# Mutating a nanobody against an EthD domain-containing protein

The target is a bacterial EthD domain-containing protein.

Target sequence: MSYAYLVIYEGRCENPDLFLDYYVSEHLPIVWTFPKIRRVEVHRNVESKNFFMMTRLTFATLEDLRAALESPQREKAKADMAKFPAFRGEVRRHTVEILDVVRKKL

Starting nanobody, numbered sequentially along the chain: QLQLVESGGGLVQAGGSLRLSCTASGSVYFMGWFRQGPGKEREFVAVIRWRSGGTYYVDSVKGRFTISRDNAKNTLYLQMNSLKSEDTAVYYCAAPNANLRKIPEYWGKGTRVTVSS

Every structure and outcome described here is a computed prediction, not an experimental measurement.

Trial 1. The F30R+R51K substitution greatly reduces predicted affinity for the target. In the starting design, which serves as the baseline until a variant improves on it, binder Phe30 rests against target Leu28, Pro29 and Trp32, and binder Arg51 forms a salt bridge with target Asp21. The variant cannot be placed reliably on the target. Lysine keeps the charge at position 51, so the likelier cause is a charged arginine facing a nonpolar patch, although the mutations are not tested separately.

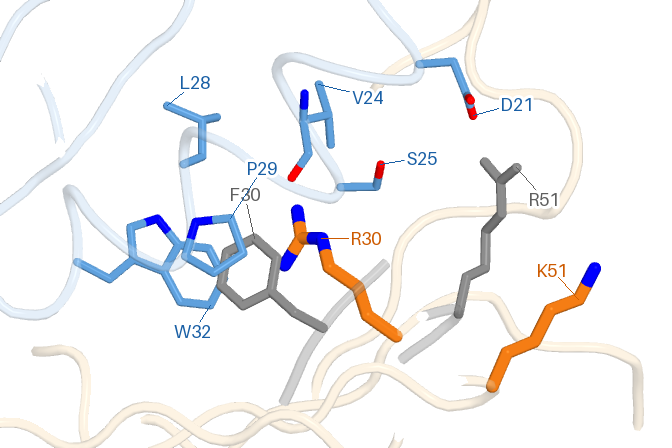
F30R+R51K near target Asp21, Leu28, Pro29 and Trp32, with old side chains in gray, new ones in orange and target residues in blue. In every panel, a dashed line is a polar contact in that particular model; a bond that most other predictions lack is treated as absent in the text.

Trial 2. Computed against the baseline, P96F leaves binding about the same. Binder Pro96 touches target Trp32, whereas the larger phenylalanine reaches target Val24 and Leu28, and binder Tyr29 gains a hydrogen bond to target Asp21. One nonpolar contact seems to be traded for others of similar worth, and the mutation is not kept.

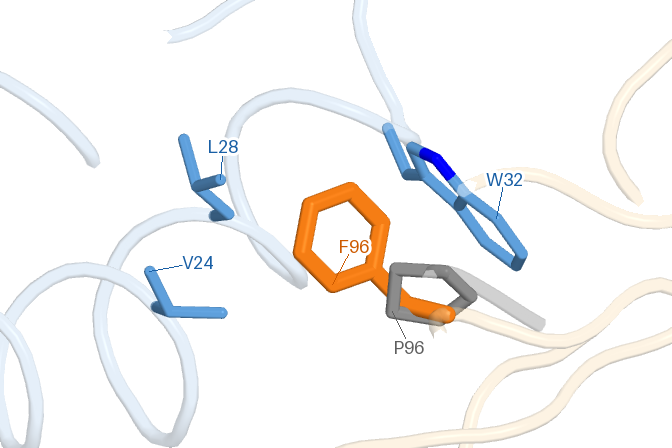
P96F with target Val24, Leu28 and Trp32.

Trial 3. Introduced into the binder, F30Y lowers the predicted affinity. Tyrosine retains the contacts of phenylalanine, adds target Val24 and forms a hydrogen bond to target Trp32, but binder Leu100 loses its own contact with Val24. A hydroxyl must shed water to enter a nonpolar site, a cost the new bond may not repay. The binder keeps Phe30.

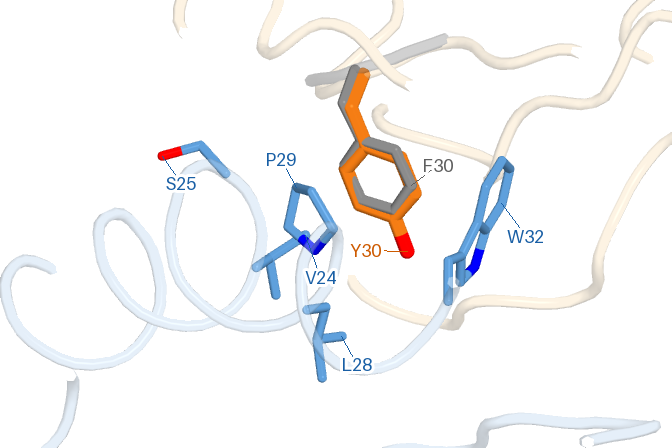
F30Y with target Val24, Leu28, Pro29 and Trp32.

Trial 4. The modelled interface for A95I+L100V is far worse than that of the baseline. Before the change, binder Ala95 only grazes target Trp32 and binder Leu100 lies against target Val24. Afterwards no dependable binding arrangement emerges. Isoleucine may crowd the base of the binder's loop, or valine may be too short to replace leucine. Both are discarded.

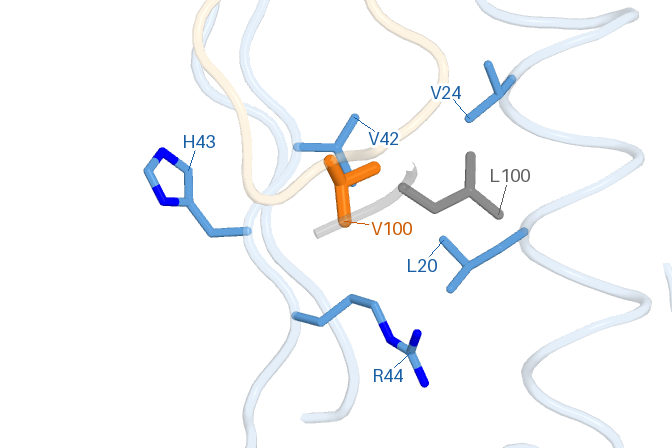
L100V, overlaid on the baseline pose, with target Leu20, Val24, Val42 and Arg44.

Trial 5. Predicted binding under G32D is severely impaired. Binder Gly32 sits just within reach of target Trp32, and with aspartate there the binder finds no convincing position on the target. Glycine has no side chain and probably leaves room for the target's indole ring, where aspartate adds both bulk and charge. The glycine stays.

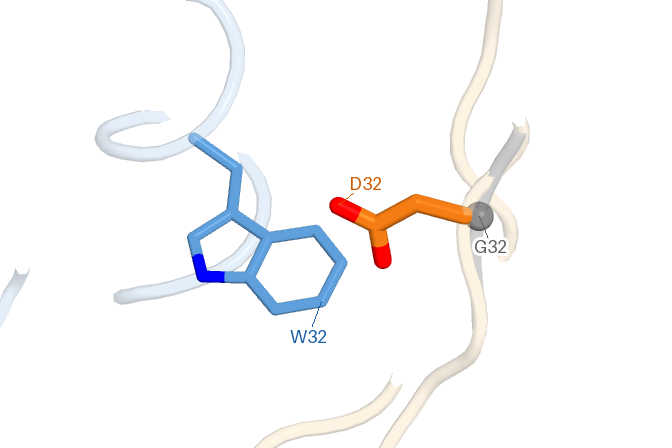
G32D, overlaid on the baseline pose, with target Trp32.

Trial 6. The P104S substitution enhances predicted affinity and enters the baseline. Neither proline nor serine at binder position 104 makes a lasting contact with the target. Elsewhere, binder Glu41 comes near the like-charged target Asp64, and binder Leu100 leaves target Val24, so the contacts do not explain the gain. Removing proline's constraint on the backbone may let the loop settle more comfortably.

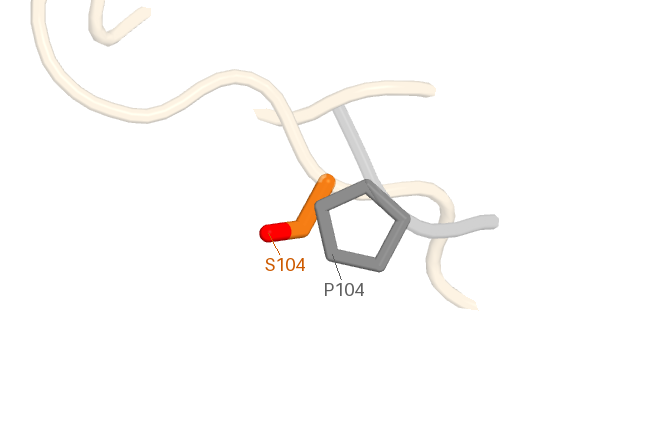
P104S, with no target residue near enough to be drawn.

Trial 7. Computed against the new baseline, S52Y+A94V is unfavorable for binding. Binder position 52 only brushes target Glu26 as either serine or tyrosine, and position 94 meets target Trp32 as either alanine or valine. The added bulk thus finds no new partner, while binder Arg51 loses a hydrogen bond to target Ser25. Neither mutation is retained.

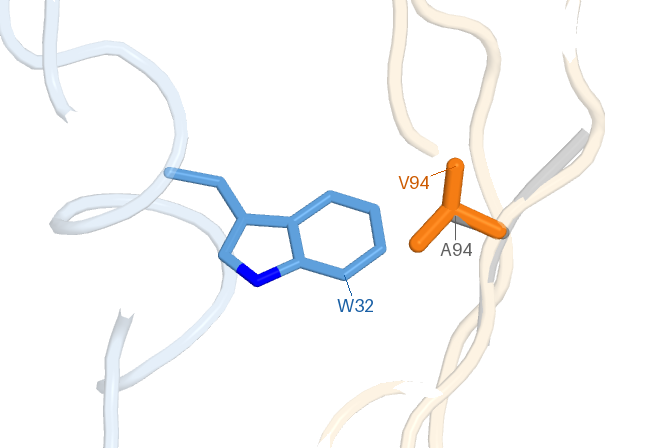
A94V with target Trp32.

Trial 8. Introduced together, F30I+Y56I improve the predicted affinity, and both are carried forward. Binder Ile30 keeps target Leu28, Pro29 and Trp32 and exchanges Val24 for Ser25. Binder Ile56 keeps the tyrosine's contacts with target Ile30 and Thr33 and adds Pro29. Binder Tyr29 also reaches target Asp21, and binder Glu105 reaches target Val40. Branched aliphatic side chains may fit this helical surface better than flat rings, though the credit cannot be divided between them.

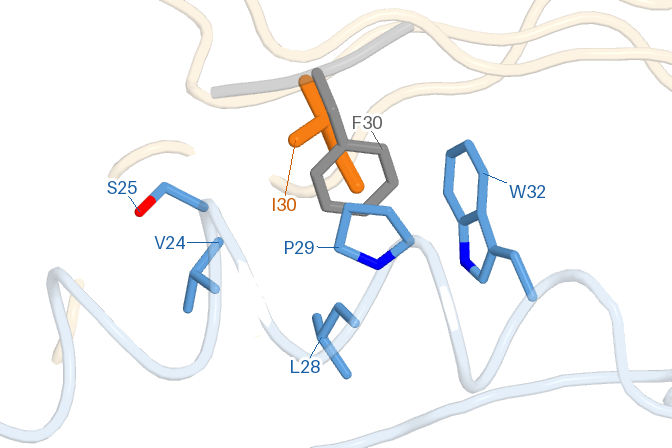
F30I with target Val24, Ser25, Leu28, Pro29 and Trp32.

Trial 9. The modelled interface for M31G is much poorer than that of the baseline. Binder position 31 has only marginal contact with target Trp32 before or after, but its neighbors suffer: binder Tyr29 loses target Asp21, and binder Ile30 loses target Ser25 and Leu28. New contacts at binder Val47 and Arg49 do not compensate. The methionine, which stays, probably supports the loop that presents positions 29 and 30.

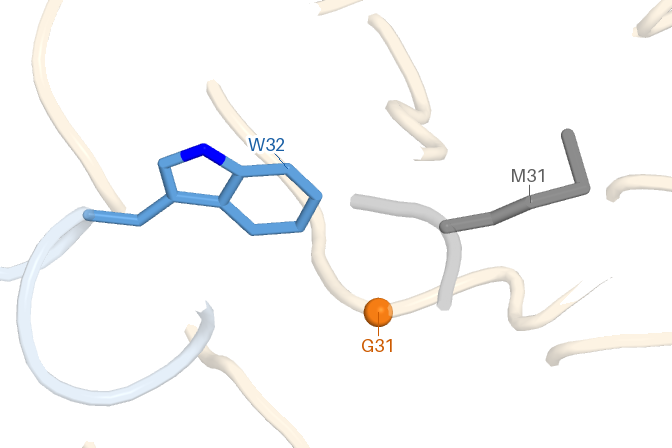
M31G with target Trp32.

Trial 10. Binding under G32M+I56V is predicted to be much weaker, and the baseline stands. Binder Met32 presses against target Trp32, which glycine scarcely touches, and binder Ile30 loses both that residue and target Leu28. At binder position 56, valine gives up target Pro29 and Ile30 and hardly reaches Thr33. Crowding at one site and lost reach at the other may both contribute.

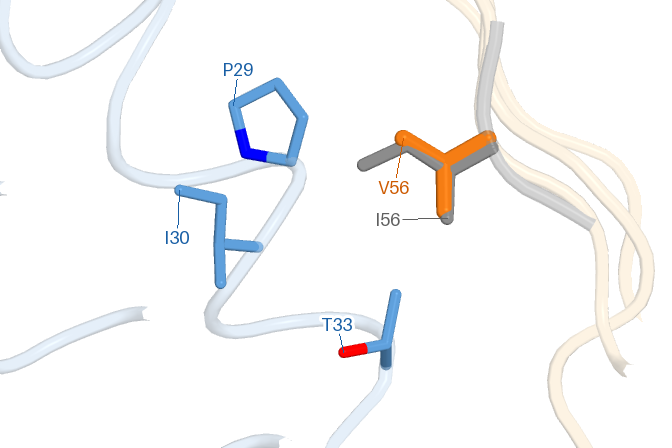
I56V with target Pro29, Ile30 and Thr33.

Trial 11. The I30V+R101K substitution reduces predicted affinity and is not adopted. Binder Ile30 contacts target Ser25, Leu28, Pro29 and Trp32, whereas valine, one carbon smaller, holds only Pro29. Binder position 101 remains at the fringe of target Arg44. Lost packing is a plausible cause in this setting, but an effect of the lysine cannot be excluded.

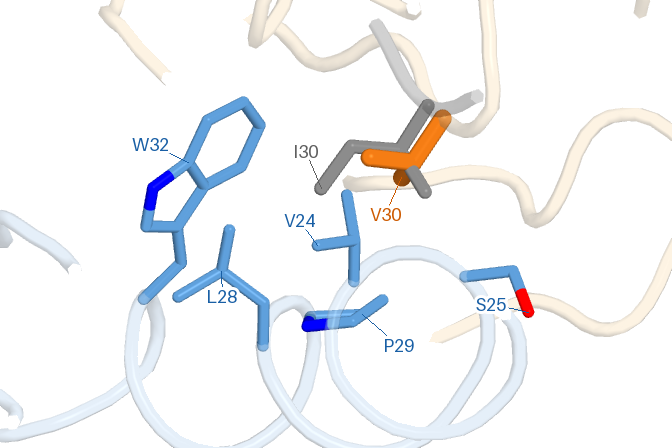
I30V with target Ser25, Leu28, Pro29 and Trp32.

Trial 12. Computed against the baseline, A94Y+R101Y is strongly negative for binding. Binder Ala94 lies directly against target Trp32, while binder Arg101 only skims target Arg44. The variant yields no trustworthy complex, so its contacts are unknown. One reasonable inference is that a tyrosine ring cannot fit where a methyl group meets the tryptophan. Both mutations are dropped.

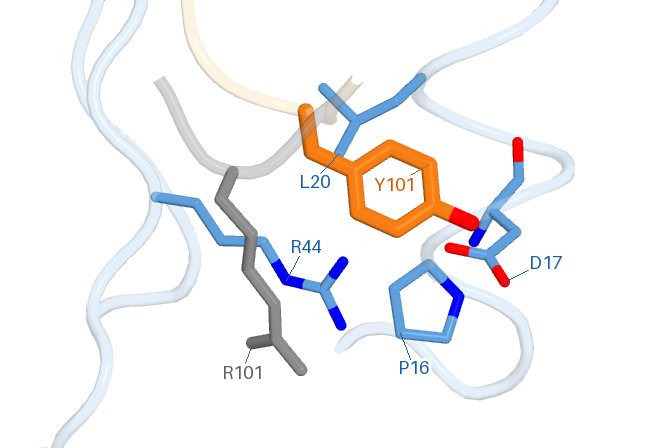
R101Y, overlaid on the baseline pose, with target Pro16, Asp17, Leu20 and Arg44.

Trial 13. Introduced into the binder, Y29W+P96F raises the expected affinity and becomes part of the baseline. Binder Trp29 covers target Asp21, Val24 and Ser25, as tyrosine does. Binder Phe96 extends proline's contacts with target Val24 and Trp32 to include Leu28 and Val40, spanning a nonpolar surface between helix and strand. Binder Leu100 gains contact with target Asp17 and a backbone hydrogen bond to target Arg44, while binder Ile103 loses its backbone bond to target Val42. Since P96F alone is neutral in trial 2, the gain may come from the tryptophan, from the pair, or from phenylalanine in its altered surroundings.

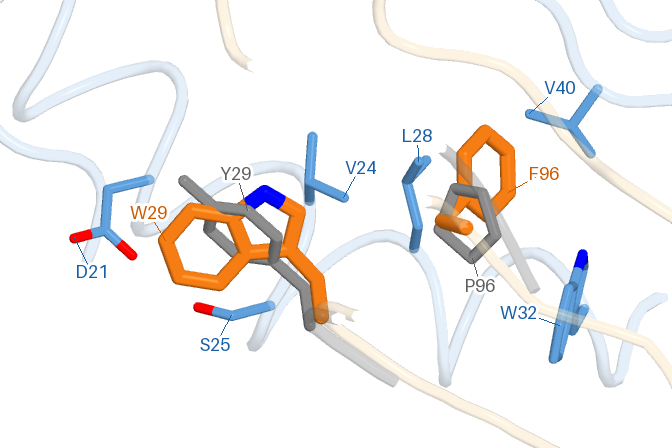
Y29W+P96F with target Asp21, Val24, Ser25, Leu28, Trp32 and Val40.

Trial 14. The modelled interface for W29H+I30V is about equal to that of the baseline, which is retained. Binder His29 keeps target Val24 and Ser25 but loses Asp21, which binder Leu100 now touches. Binder Val30 loses only target Leu28. Valine preserves more packing here than in trial 11, suggesting that the cost of shortening this side chain depends on its neighbors.

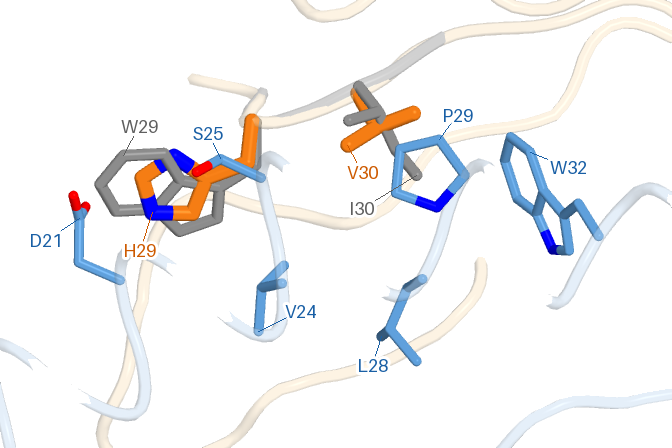
W29H+I30V with target Asp21, Val24, Ser25, Leu28, Pro29 and Trp32.

Trial 15. Predicted binding under R49M+L100D is impaired, so neither mutation is kept. Binder Met49 still lies against target Glu26 and Pro29 but lacks arginine's salt bridge to Glu26 and its hydrogen bond to that residue's backbone. Binder Asp100 loses leucine's contacts with target Asp17, Leu20 and Arg44, perhaps because Asp17 repels it. Either loss could account for the result.

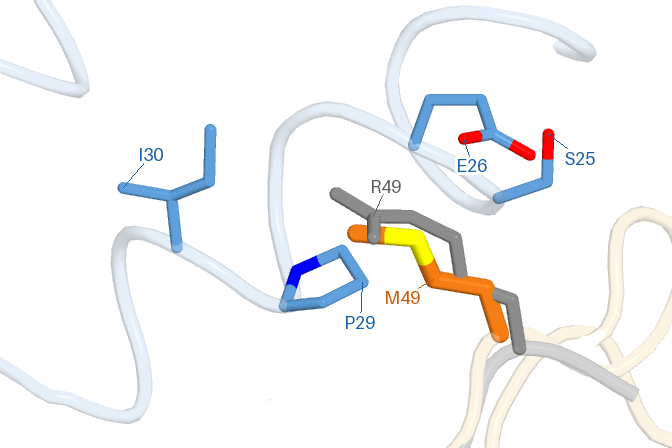
R49M with target Ser25, Glu26, Pro29 and Ile30.

Trial 16. The I30M+R51F substitution is roughly neutral for predicted affinity, leaving the baseline unchanged. Binder Met30 gives up target Ser25 but still covers the nonpolar Leu28, Pro29 and Trp32. Binder Phe51 makes no persistent contact in place of the salt bridge to target Asp21, while binder Ser52 gains a hydrogen bond to target Glu26. That salt bridge appears dispensable.

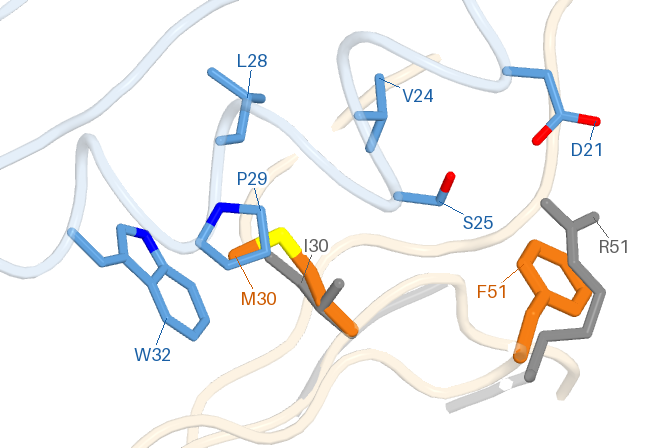
I30M+R51F with target Asp21, Ser25, Leu28, Pro29 and Trp32.

Trial 17. Computed against the baseline, G32W+A94M is far worse for binding and is discarded. The tryptophan replacing binder Gly32 reaches target Val24, Pro29 and Trp32, but the binder shifts on the target. Binder position 94 loses target Trp32, binder Ile30 loses target Leu28 and Trp32, and binder Trp29 loses target Ser25. The larger side chains seem to displace the surrounding interface.

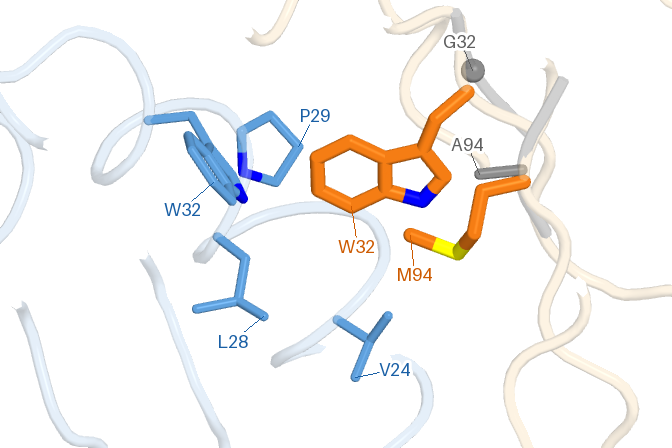
G32W+A94M, with the baseline binder overlaid on the new pose, beside target Val24, Leu28, Pro29 and Trp32.

Trial 18. Introduced into the binder, R51N+L100F roughly conserves the predicted affinity, and the baseline stays. Binder Asn51 gives up the salt bridge to target Asp21, again with no evident net cost. Binder Phe100 maintains leucine's contacts with target Asp17 and Leu20 and the backbone hydrogen bond to target Arg44, and it adds Asp21. Either large nonpolar side chain appears acceptable here.

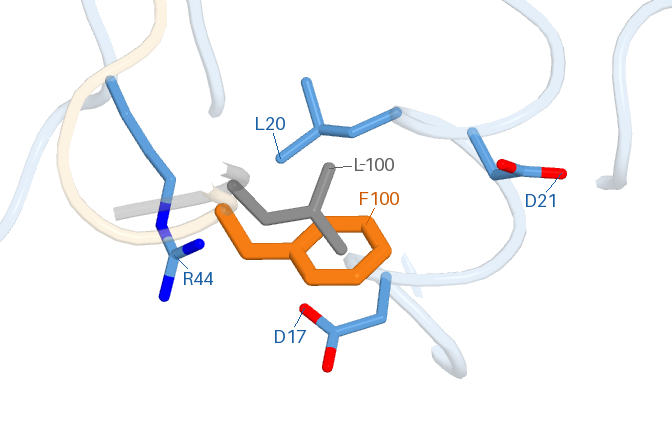
L100F with target Asp17, Leu20, Asp21 and Arg44.

Trial 19. The modelled interface for V47E+R51Y falls far below that of the baseline. Binder Val47 sits against target Pro29 and Trp32, and binder Arg51 pairs with target Asp21, but the variant has no well-defined placement. Because position 51 tolerates phenylalanine and asparagine in other pairs, the likelier cause is a carboxylate forced against a nonpolar surface. Neither mutation is kept.

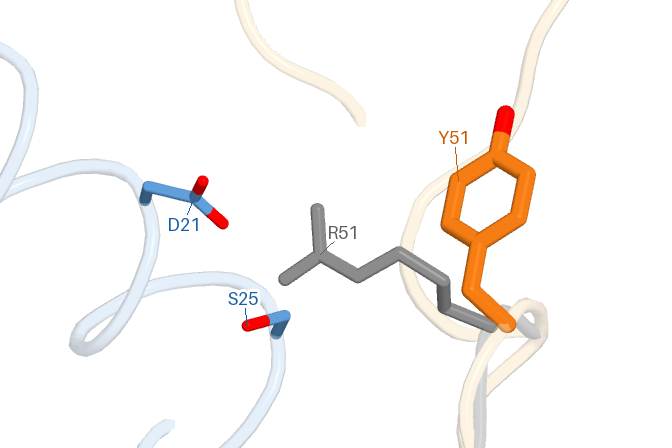
R51Y, overlaid on the baseline pose, with target Asp21 and Ser25.

The best design overall carries Y29W+F30I+Y56I+P96F+P104S. It is predicted to bind far better than the starting nanobody, and its interface is modelled with confidence.

Final sequence: QLQLVESGGGLVQAGGSLRLSCTASGSVWIMGWFRQGPGKEREFVAVIRWRSGGTIYVDSVKGRFTISRDNAKNTLYLQMNSLKSEDTAVYYCAAFNANLRKISEYWGKGTRVTVSS

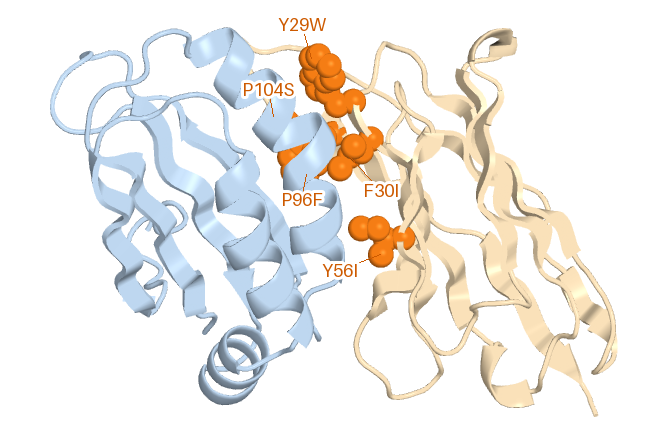
The final complex, with the target in pale blue, the binder in pale orange and the side chains that differ from the start as orange spheres.

The predictions favor a binder that closely surrounds the target's nonpolar helical patch of Val24, Leu28, Pro29 and Trp32. In the best design, binder Ile30, Val47 and Ile56 supply aliphatic packing, and binder Trp29, Phe34, Phe44 and Phe96 supply rings. Close to target Trp32, the preference is for very small binder residues, Gly32 and Ala94, while binder Met31 appears to brace the adjacent loop. A large nonpolar side chain at binder position 100 joins binder Ile103 against target Leu20, and serine is favored over proline at binder position 104.

Polar contacts border this patch: binder Arg49 pairs with target Glu26, binder Glu41 with target Arg38, and binder Glu105 forms hydrogen bonds to target Trp32 and the backbone of target Val40. Of these binder residues only Arg49 is varied, and the predictions lean toward keeping it, whereas binder Arg51 seems replaceable. They disfavor variants with charge at binder positions 30, 32, 47 or 100, tyrosine at 30, glycine at 31, or extra bulk at 32, 94 or 95, although several of these cautions rest on paired mutations.